Target, a putative bacterial zinc ribbon domain-containing protein: MEERKFCQCCGMPLDKPADAGTEANGSPSADYCRYCYQKGAFTAPDATMDDIIAFNLKFNAENGHPFGPQEEAEKMMRSWFPTLKRWQKA

Starting nanobody: DVQLVESGGGLVHPGGSLRLSCAASGRVFSLYPSGWFRQAPGKDREFVAAIDNIDLSTYYADSVQGRFTISRDNDKNSVYLQMNSLKPEDTAVYYCAAGFRPDQLFTPEGPSYWGRGTQVTVSS

The predicted pose of the binder on its target:
Amino acid sequence: MEERKFCQCCGMPLDKPADAGTEANGSPSADYCRYCYQKGAFTAPDATMDDIIAFNLKFNAENGHPFGPQEEAEKMMRSWFPTLKRWQKA
Amino acid sequence: DVQLVESGGGLVHPGGSLRLSCAASGRVFSLYPSGWFRQAPGKDREFVAAIDNIDLSTYYADSVQGRFTISRDNDKNSVYLQMNSLKPEDTAVYYCAAGFRPDQLFTPEGPSYWGRGTQVTVSS
Repeated sequence: MEERKFCQCCGMPLDKPADAGTEANGSPSADYCRYCYQKGAFTAPDATMDDIIAFNLKFNAENGHPFGPQEEAEKMMRSWFPTLKRWQKA
Repeated sequence: DVQLVESGGGLVHPGGSLRLSCAASGRVFSLYPSGWFRQAPGKDREFVAAIDNIDLSTYYADSVQGRFTISRDNDKNSVYLQMNSLKPEDTAVYYCAAGFRPDQLFTPEGPSYWGRGTQVTVSS
């Protein structure tokens, strides 16, 4: 319980059971949050990594910058997101 | 980026029905809950209905409960408002809106995106 996990699509922390998305059978996802992943599928299946970064930056701007200043948050996500399972190259 | 375009407004008699549609653009619309607001002449914009994007839970203003039904089709990037038993008091410009959480759609300050609006007129 000491290692923090993050949604492998949008980077949201998965701190509580309610944060997890769902697999096709309804069981909790180990990798993805409830906003990104439901019933075994991505909720925005056509979204690109850039789309998700832009979504997060808008959230950041409108909700008190929980990710820090906009430029720093963008640089962090552009460095980090390519390592997330959804955005890794096949 | 999300853009919202409403359609389906018009003139109807009291007791009539209309169905409003909101077409959303962009690849991330399914990440946002959405809803409807309205603004009558000389009044503040007010909440009408909202729908969660994940569990599809619905929320309604007391003034429309039982008469209006919000629904959503994520495959078509669309949100709908079925308006039944229309009254002259329902006359307004109706706006589609999207925000990050359903509770942000209960006040006009919460949504992140707005459509241009569609006029509904219920003539007595």

The site combines a helical face of the target, carrying Asp51, Phe55, Lys58, Phe59 and Glu62, with loops around Tyr35 and Thr43 to Ala47. The nanobody's CDR1 reaches both parts, CDR2 meets the loops, and CDR3 lies against the helical face. Numbering is sequential along each chain, with no antibody scheme. Structures and changes in binding are all computed, and none is measured. Substitutions are always in the nanobody, and each mutant is compared with the parent sequence, the best design up to that point.

With Leu31 to Phe and Tyr32 to Asn, the modelled complex seems far more loosely bound. Both original residues rest on target Phe55, and Leu31 also meets Ala44. The mutant cannot be placed reliably; Phe may crowd this patch, while Asn gives up an aromatic surface.

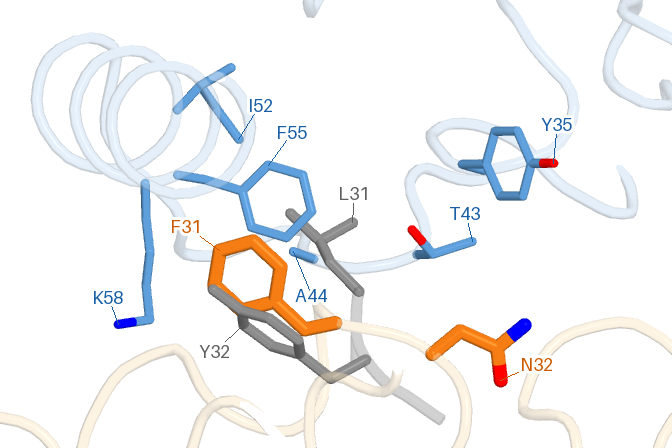
Leu31 to Phe and Tyr32 to Asn, laid onto the parent's pose near target Ala44 and Phe55, with old side chains gray, new ones orange and target residues blue. These views use one predicted model apiece and draw its polar contacts as dashes; a bond that most other predictions lack is treated as absent in the text.

Next to the parent sequence, the Arg27 to Lys, Ser30 to His mutant is predicted to bind much worse. Arg27 forms a salt bridge with target Asp51, and Ser30 hydrogen-bonds to the Thr43 backbone. No dependable pose emerges, so keeping a positive charge at 27 is not enough in this pairing.

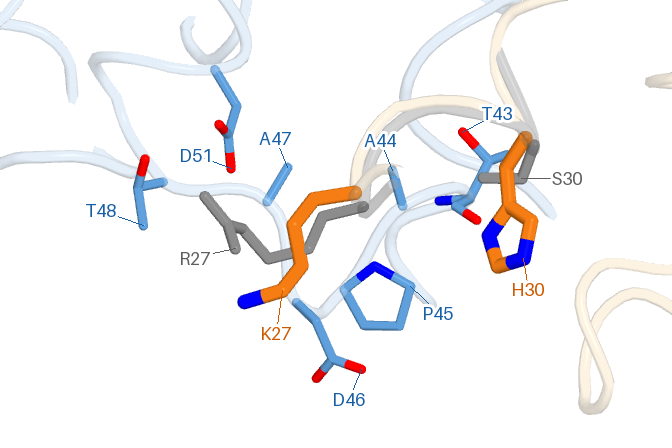
Arg27 to Lys and Ser30 to His near target Thr43, Asp46 and Asp51.

With Ser30 to Asn, Tyr32 to Asn and Ser112 to Ala, computed binding comes out far weaker, and the pose is uncertain. Besides altering two CDR1 contacts, this removes the hydroxyl through which Ser112 can hydrogen-bond to target Glu62.

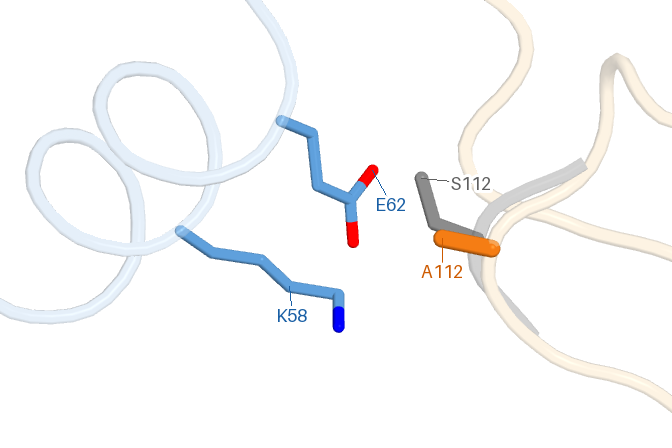
Ser112 to Ala, laid onto the parent's pose near target Lys58 and Glu62.

In simulations, the Tyr32 to Val, Phe100 to Leu mutant is predicted to bind much less favorably and finds no convincing position. Both rings normally cover target Phe55, with Phe100 also reaching Lys58 and Phe59. Smaller aliphatic groups probably fill that surface poorly.

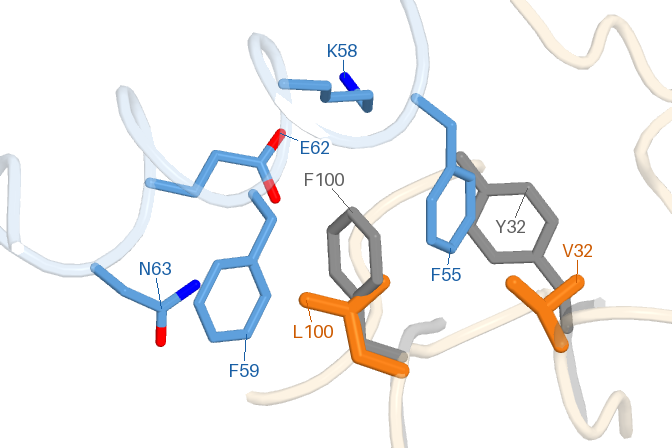
Tyr32 to Val and Phe100 to Leu near target Phe55, Lys58 and Phe59.

Ser34 to Ala with Asn53 to Ser sharply lowers predicted affinity and leaves the docking unresolved. Neither original residue touches the target consistently, so contacts do not explain the loss.

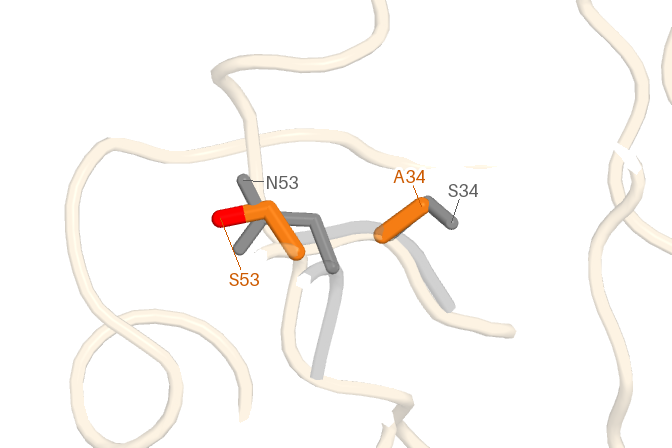
Ser34 to Ala and Asn53 to Ser, with no target residue close enough to draw.

In the presence of Ser30 to Lys and Asn53 to Gln, modelled binding appears enhanced. Lys30 trades the backbone hydrogen bond for packing against target Thr43, and Gln53 begins to graze Tyr35. Longer side chains may reach these loops better, though either could be responsible. Both enter the parent sequence.

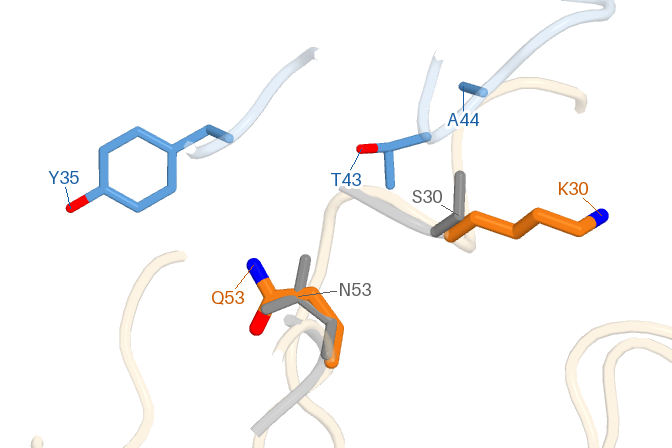
Ser30 to Lys and Asn53 to Gln near target Tyr35 and Thr43.

With Arg101 to Leu and Ser112 to Gly, the predicted complex seems much looser. Position 101 loses its faint contact with target Asn63, and Gly112 only brushes Lys58 and Glu62, without serine's hydrogen bond. Nanobody Arg27 also stops packing on Asp51. The missing hydroxyl is a plausible contributor.

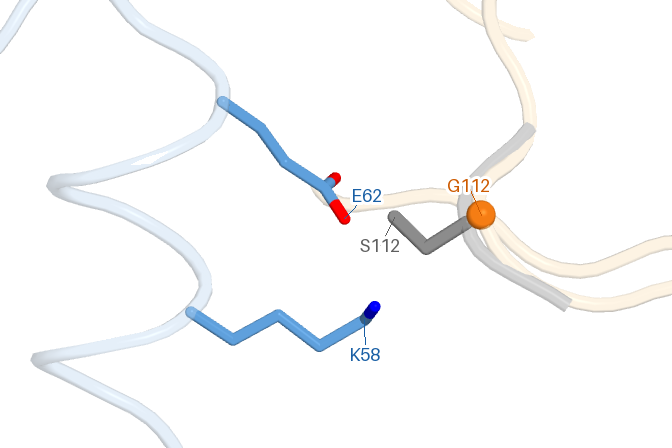
Ser112 to Gly near target Lys58 and Glu62.

The Arg27 to Tyr, Lys30 to Leu, Ile54 to His mutant is expected to bind far worse than the parent sequence, and its placement is unreliable. Tyr cannot form the salt bridge to target Asp51. The packing of Lys30 on Thr43, and of Ile54 on Arg34, Tyr35 and Gln38, is put at risk too.

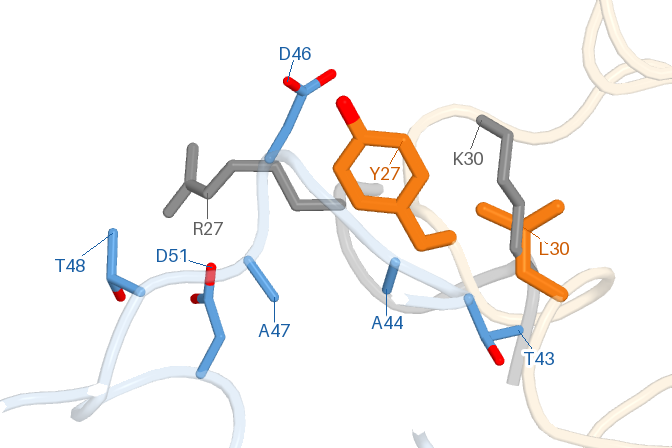
Arg27 to Tyr and Lys30 to Leu, laid onto the parent's pose near target Thr43 and Asp51.

With Leu31 to Phe, Ile54 to Arg and Ser112 to Thr, predicted binding comes out much weaker, with no settled pose. Arg54 would bring positive charge beside target Arg34, while the other substitutions add bulk at the Phe55 and Glu62 contacts.

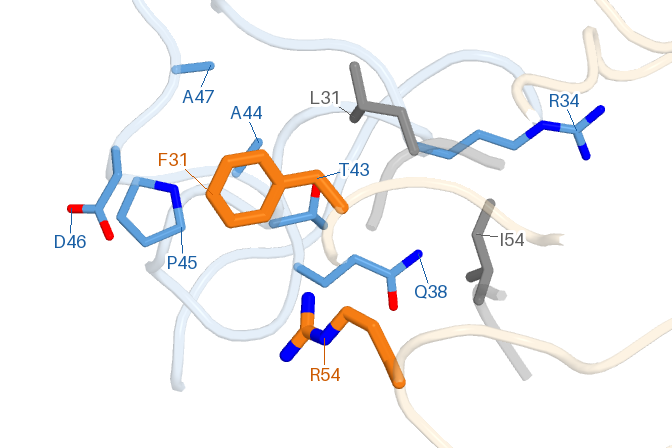
Leu31 to Phe and Ile54 to Arg near target Arg34, Gln38 and Ala44.

Simulated with the target, the Arg27 to Thr, Tyr32 to Arg, Ser112 to Leu mutant is expected to bind far less favorably. Its orientation is uncertain, but these side chains give up the charge facing target Asp51, the ring on Phe55 and the hydrogen-bond donor to Glu62.

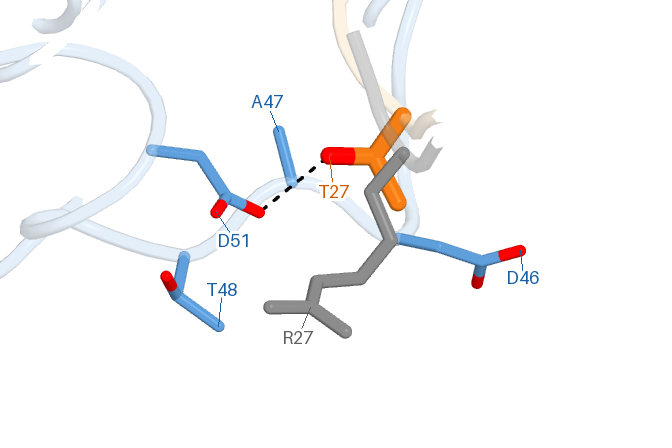
Arg27 to Thr near target Asp46 and Asp51.

Leu31 to Asn with Arg101 to Val greatly lowers computed affinity, and no trustworthy pose results. Arg101 only skims target Asn63, whereas Leu31 packs on Ala44 and Phe55, so a polar amide on that nonpolar patch seems the likelier cause.

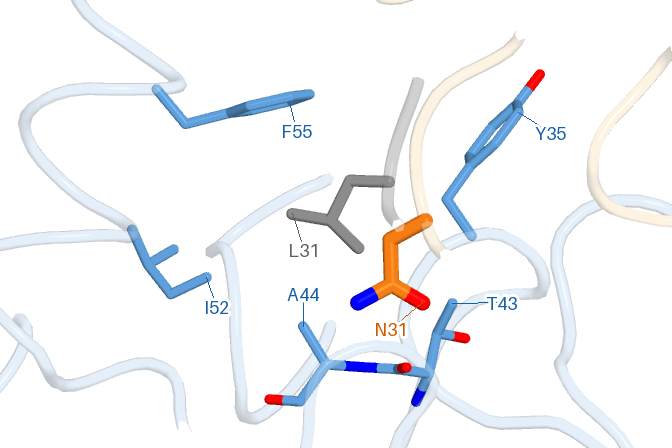
Leu31 to Asn, laid onto the parent's pose near target Ala44 and Phe55.

Given Pro33 to Ser, Ile54 to Val and Pro102 to Leu, predicted binding appears enhanced. Val54 still packs on target Arg34 and Tyr35 but no longer on Gln38. Positions 33 and 102 have no lasting contact before or after. Replacing the prolines may let the loops settle differently, though that is conjecture. All three are carried forward.

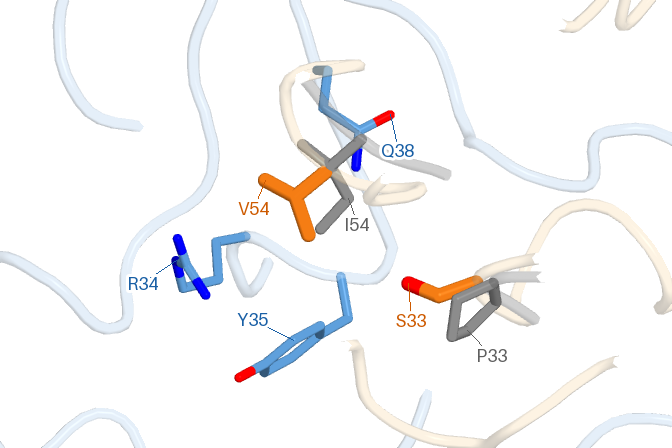
Ile54 to Val and Pro33 to Ser, with target Arg34, Tyr35 and Gln38.

With Phe100 to Leu and Tyr113 to His, the modelled complex seems far more loosely bound. Leu100 keeps target Phe55 and Phe59 but loses Lys58, which His113 touches only lightly where Tyr packed against it. Nanobody Arg101 gains packing on Phe59 and a hydrogen bond to Asn63, apparently too little to compensate.

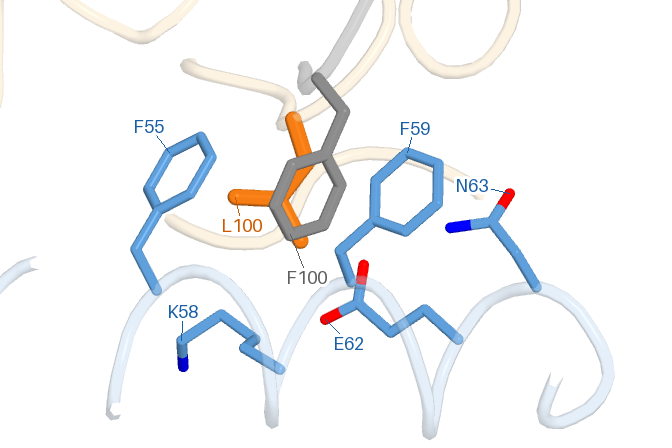
Phe100 to Leu near target Phe55, Lys58 and Phe59.

Beside the parent sequence, the Phe100 to Met, Gln104 to Leu mutant is predicted to bind much worse. Met100 keeps all three of the ring's partners, and position 104 still just grazes target Asn63. Arg101 gains Phe59, but CDR1 loses packing: Arg27 on target Asp51, Val28 on Phe55 and Leu31 on Thr43. A change in CDR3 may therefore shift how the whole nanobody sits.

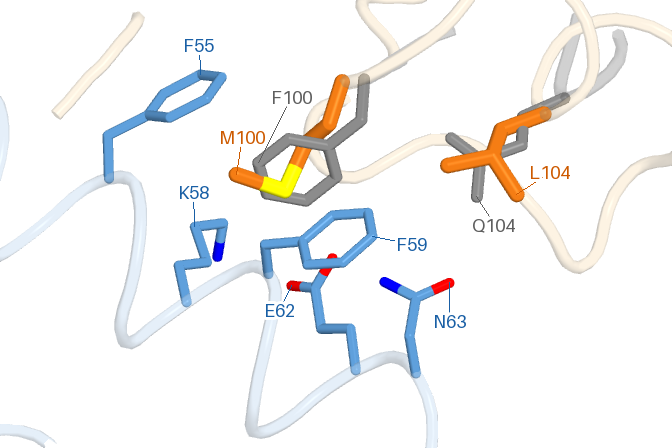
Phe100 to Met and Gln104 to Leu near target Phe55, Phe59 and Asn63.

With Leu31 to Gly, Tyr32 to Leu and Gln53 to Ser, computed binding comes out far weaker and the pose is doubtful. Gly removes the side chain spanning target Thr43, Ala44 and Phe55, Leu replaces a ring on Phe55, and Ser may fall short of the loops that Gln53 brushes.

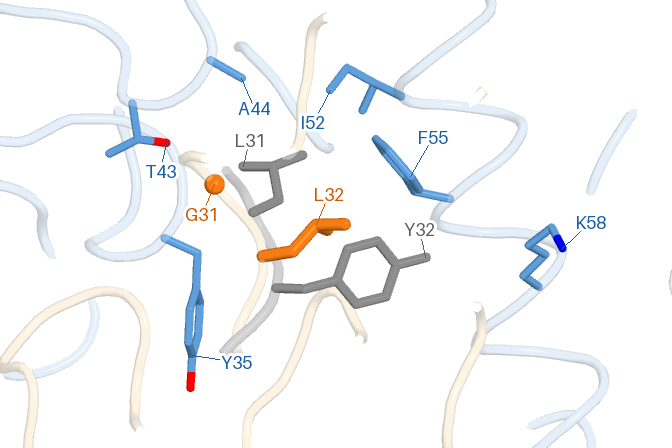
Leu31 to Gly and Tyr32 to Leu near target Thr43, Ala44 and Phe55.

In simulations, the Leu56 to Gly, Gln104 to Lys mutant is predicted to bind more favorably. Lys104 hydrogen-bonds to target Asn63, which Gln hardly reached, while position 56 makes no regular contact either way. The new bond is a reasonable explanation, but Gly56 may also help by relaxing CDR2. Both are kept, and in this parent sequence Gln53 hydrogen-bonds to the target's Tyr35 backbone while Arg101 packs on Tyr35.

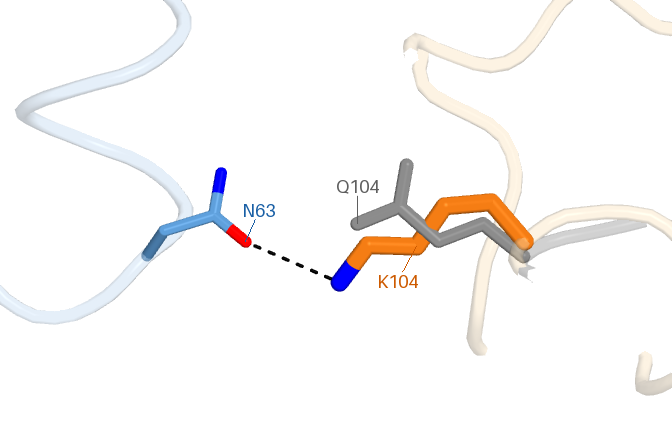
Gln104 to Lys near target Asn63.

Leu31 to Gly, Val54 to Thr and Ser112 to Arg together lower predicted affinity steeply, leaving no credible pose. Besides losing the Leu31 side chain, the mutant makes the contact with target Arg34 and Tyr35 more polar. Arg112 could in principle pair with Glu62, but it is bulky and would sit near Lys58.

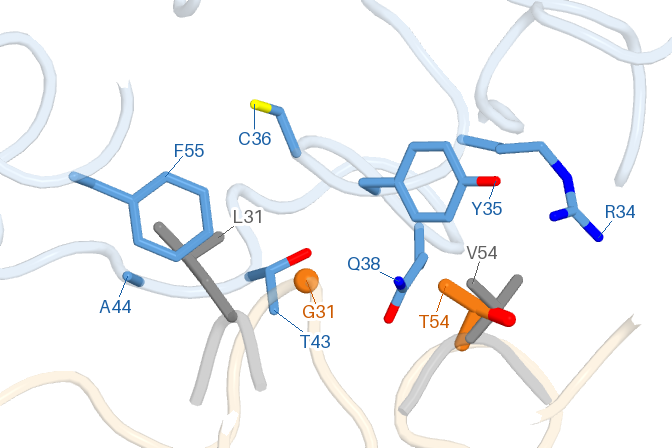
Leu31 to Gly and Val54 to Thr, laid onto the parent's pose near target Arg34, Tyr35 and Phe55.

In the presence of Gln53 to Leu, Val54 to His and Tyr113 to Asp, modelled binding appears greatly diminished. Leu53 loses the hydrogen bond to target Tyr35, and His54 only skims Arg34 and Gln38 in place of valine's packing. Asp113 trades packing on Lys58 for a salt bridge, which does not rescue the mutant.

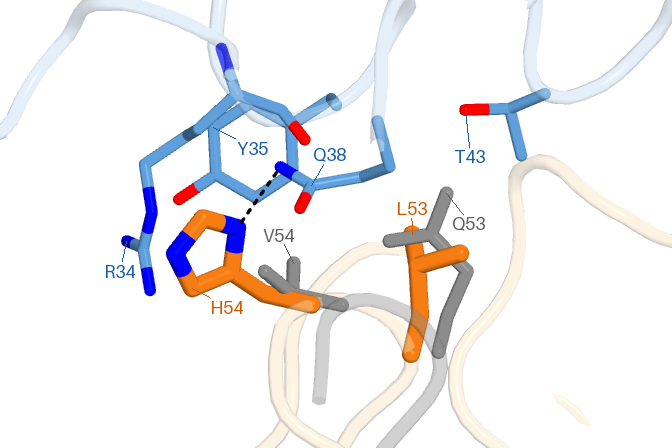
Gln53 to Leu and Val54 to His near target Arg34, Tyr35 and Gln38.

With Phe100 to Val, Arg101 to Trp and Tyr113 to Asp, the predicted complex seems much more loosely bound. Trp101 keeps target Tyr35 and adds Phe59, and Asp113 again forms a salt bridge with Lys58. However, Val100 no longer reaches Lys58, and nanobody Val28 comes off Phe55. Aromatic packing along the lysine's hydrocarbon stem may matter more than pairing its charge.

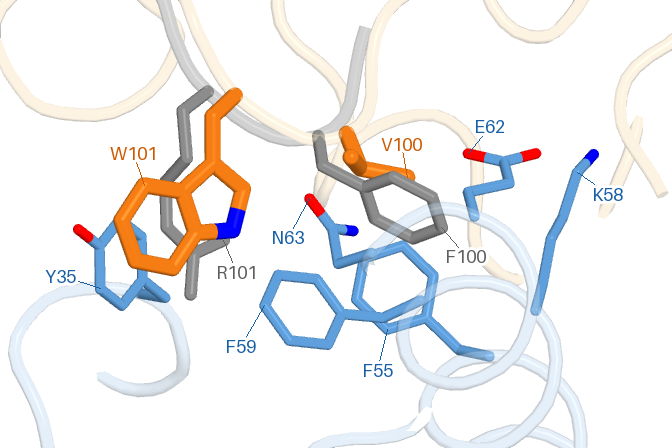
Phe100 to Val and Arg101 to Trp near target Tyr35, Phe55, Lys58 and Phe59.

The best design overall carries Ser30 to Lys, Pro33 to Ser, Asn53 to Gln, Ile54 to Val, Leu56 to Gly, Pro102 to Leu and Gln104 to Lys. It is predicted to bind far better than the start, and its interface is modelled with confidence.

Final nanobody: DVQLVESGGGLVHPGGSLRLSCAASGRVFKLYSSGWFRQAPGKDREFVAAIDQVDGSTYYADSVQGRFTISRDNDKNSVYLQMNSLKPEDTAVYYCAAGFRLDKLFTPEGPSYWGRGTQVTVSS

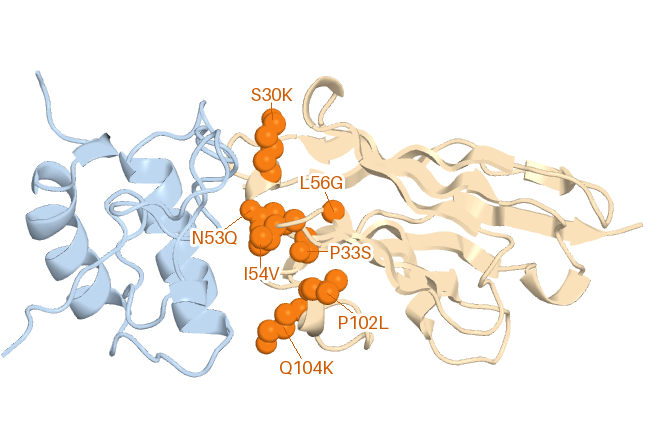
The final complex, with the target pale blue, the nanobody pale orange and side chains that differ from the start as orange spheres.

Every mutant combines substitutions, so preferences at single positions are inferences. The predictions favor a hydrophobic core around target Phe55, built from nanobody Val28, Leu31, Tyr32 and Phe100, with Phe100 also covering Phe59 and joining Tyr113 on Lys58. On either side, they favor Arg27 for the salt bridge to target Asp51 and the small hydroxyl-bearing Ser112 for Glu62. Every mutant altering nanobody position 27, 31, 32, 100, 112 or 113 fares far worse in the models.

The predicted gains come from around that core. They favor long, polar-tipped side chains, with Lys30 against target Thr43, Gln53 at the Tyr35 backbone and Lys104 at Asn63, plus a compact branched hydrophobe at 54 on target Arg34 and Tyr35. They argue against shrinking the aromatic residues, resizing Leu31, putting polar or charged groups at 54, or giving up established packing for a new salt bridge.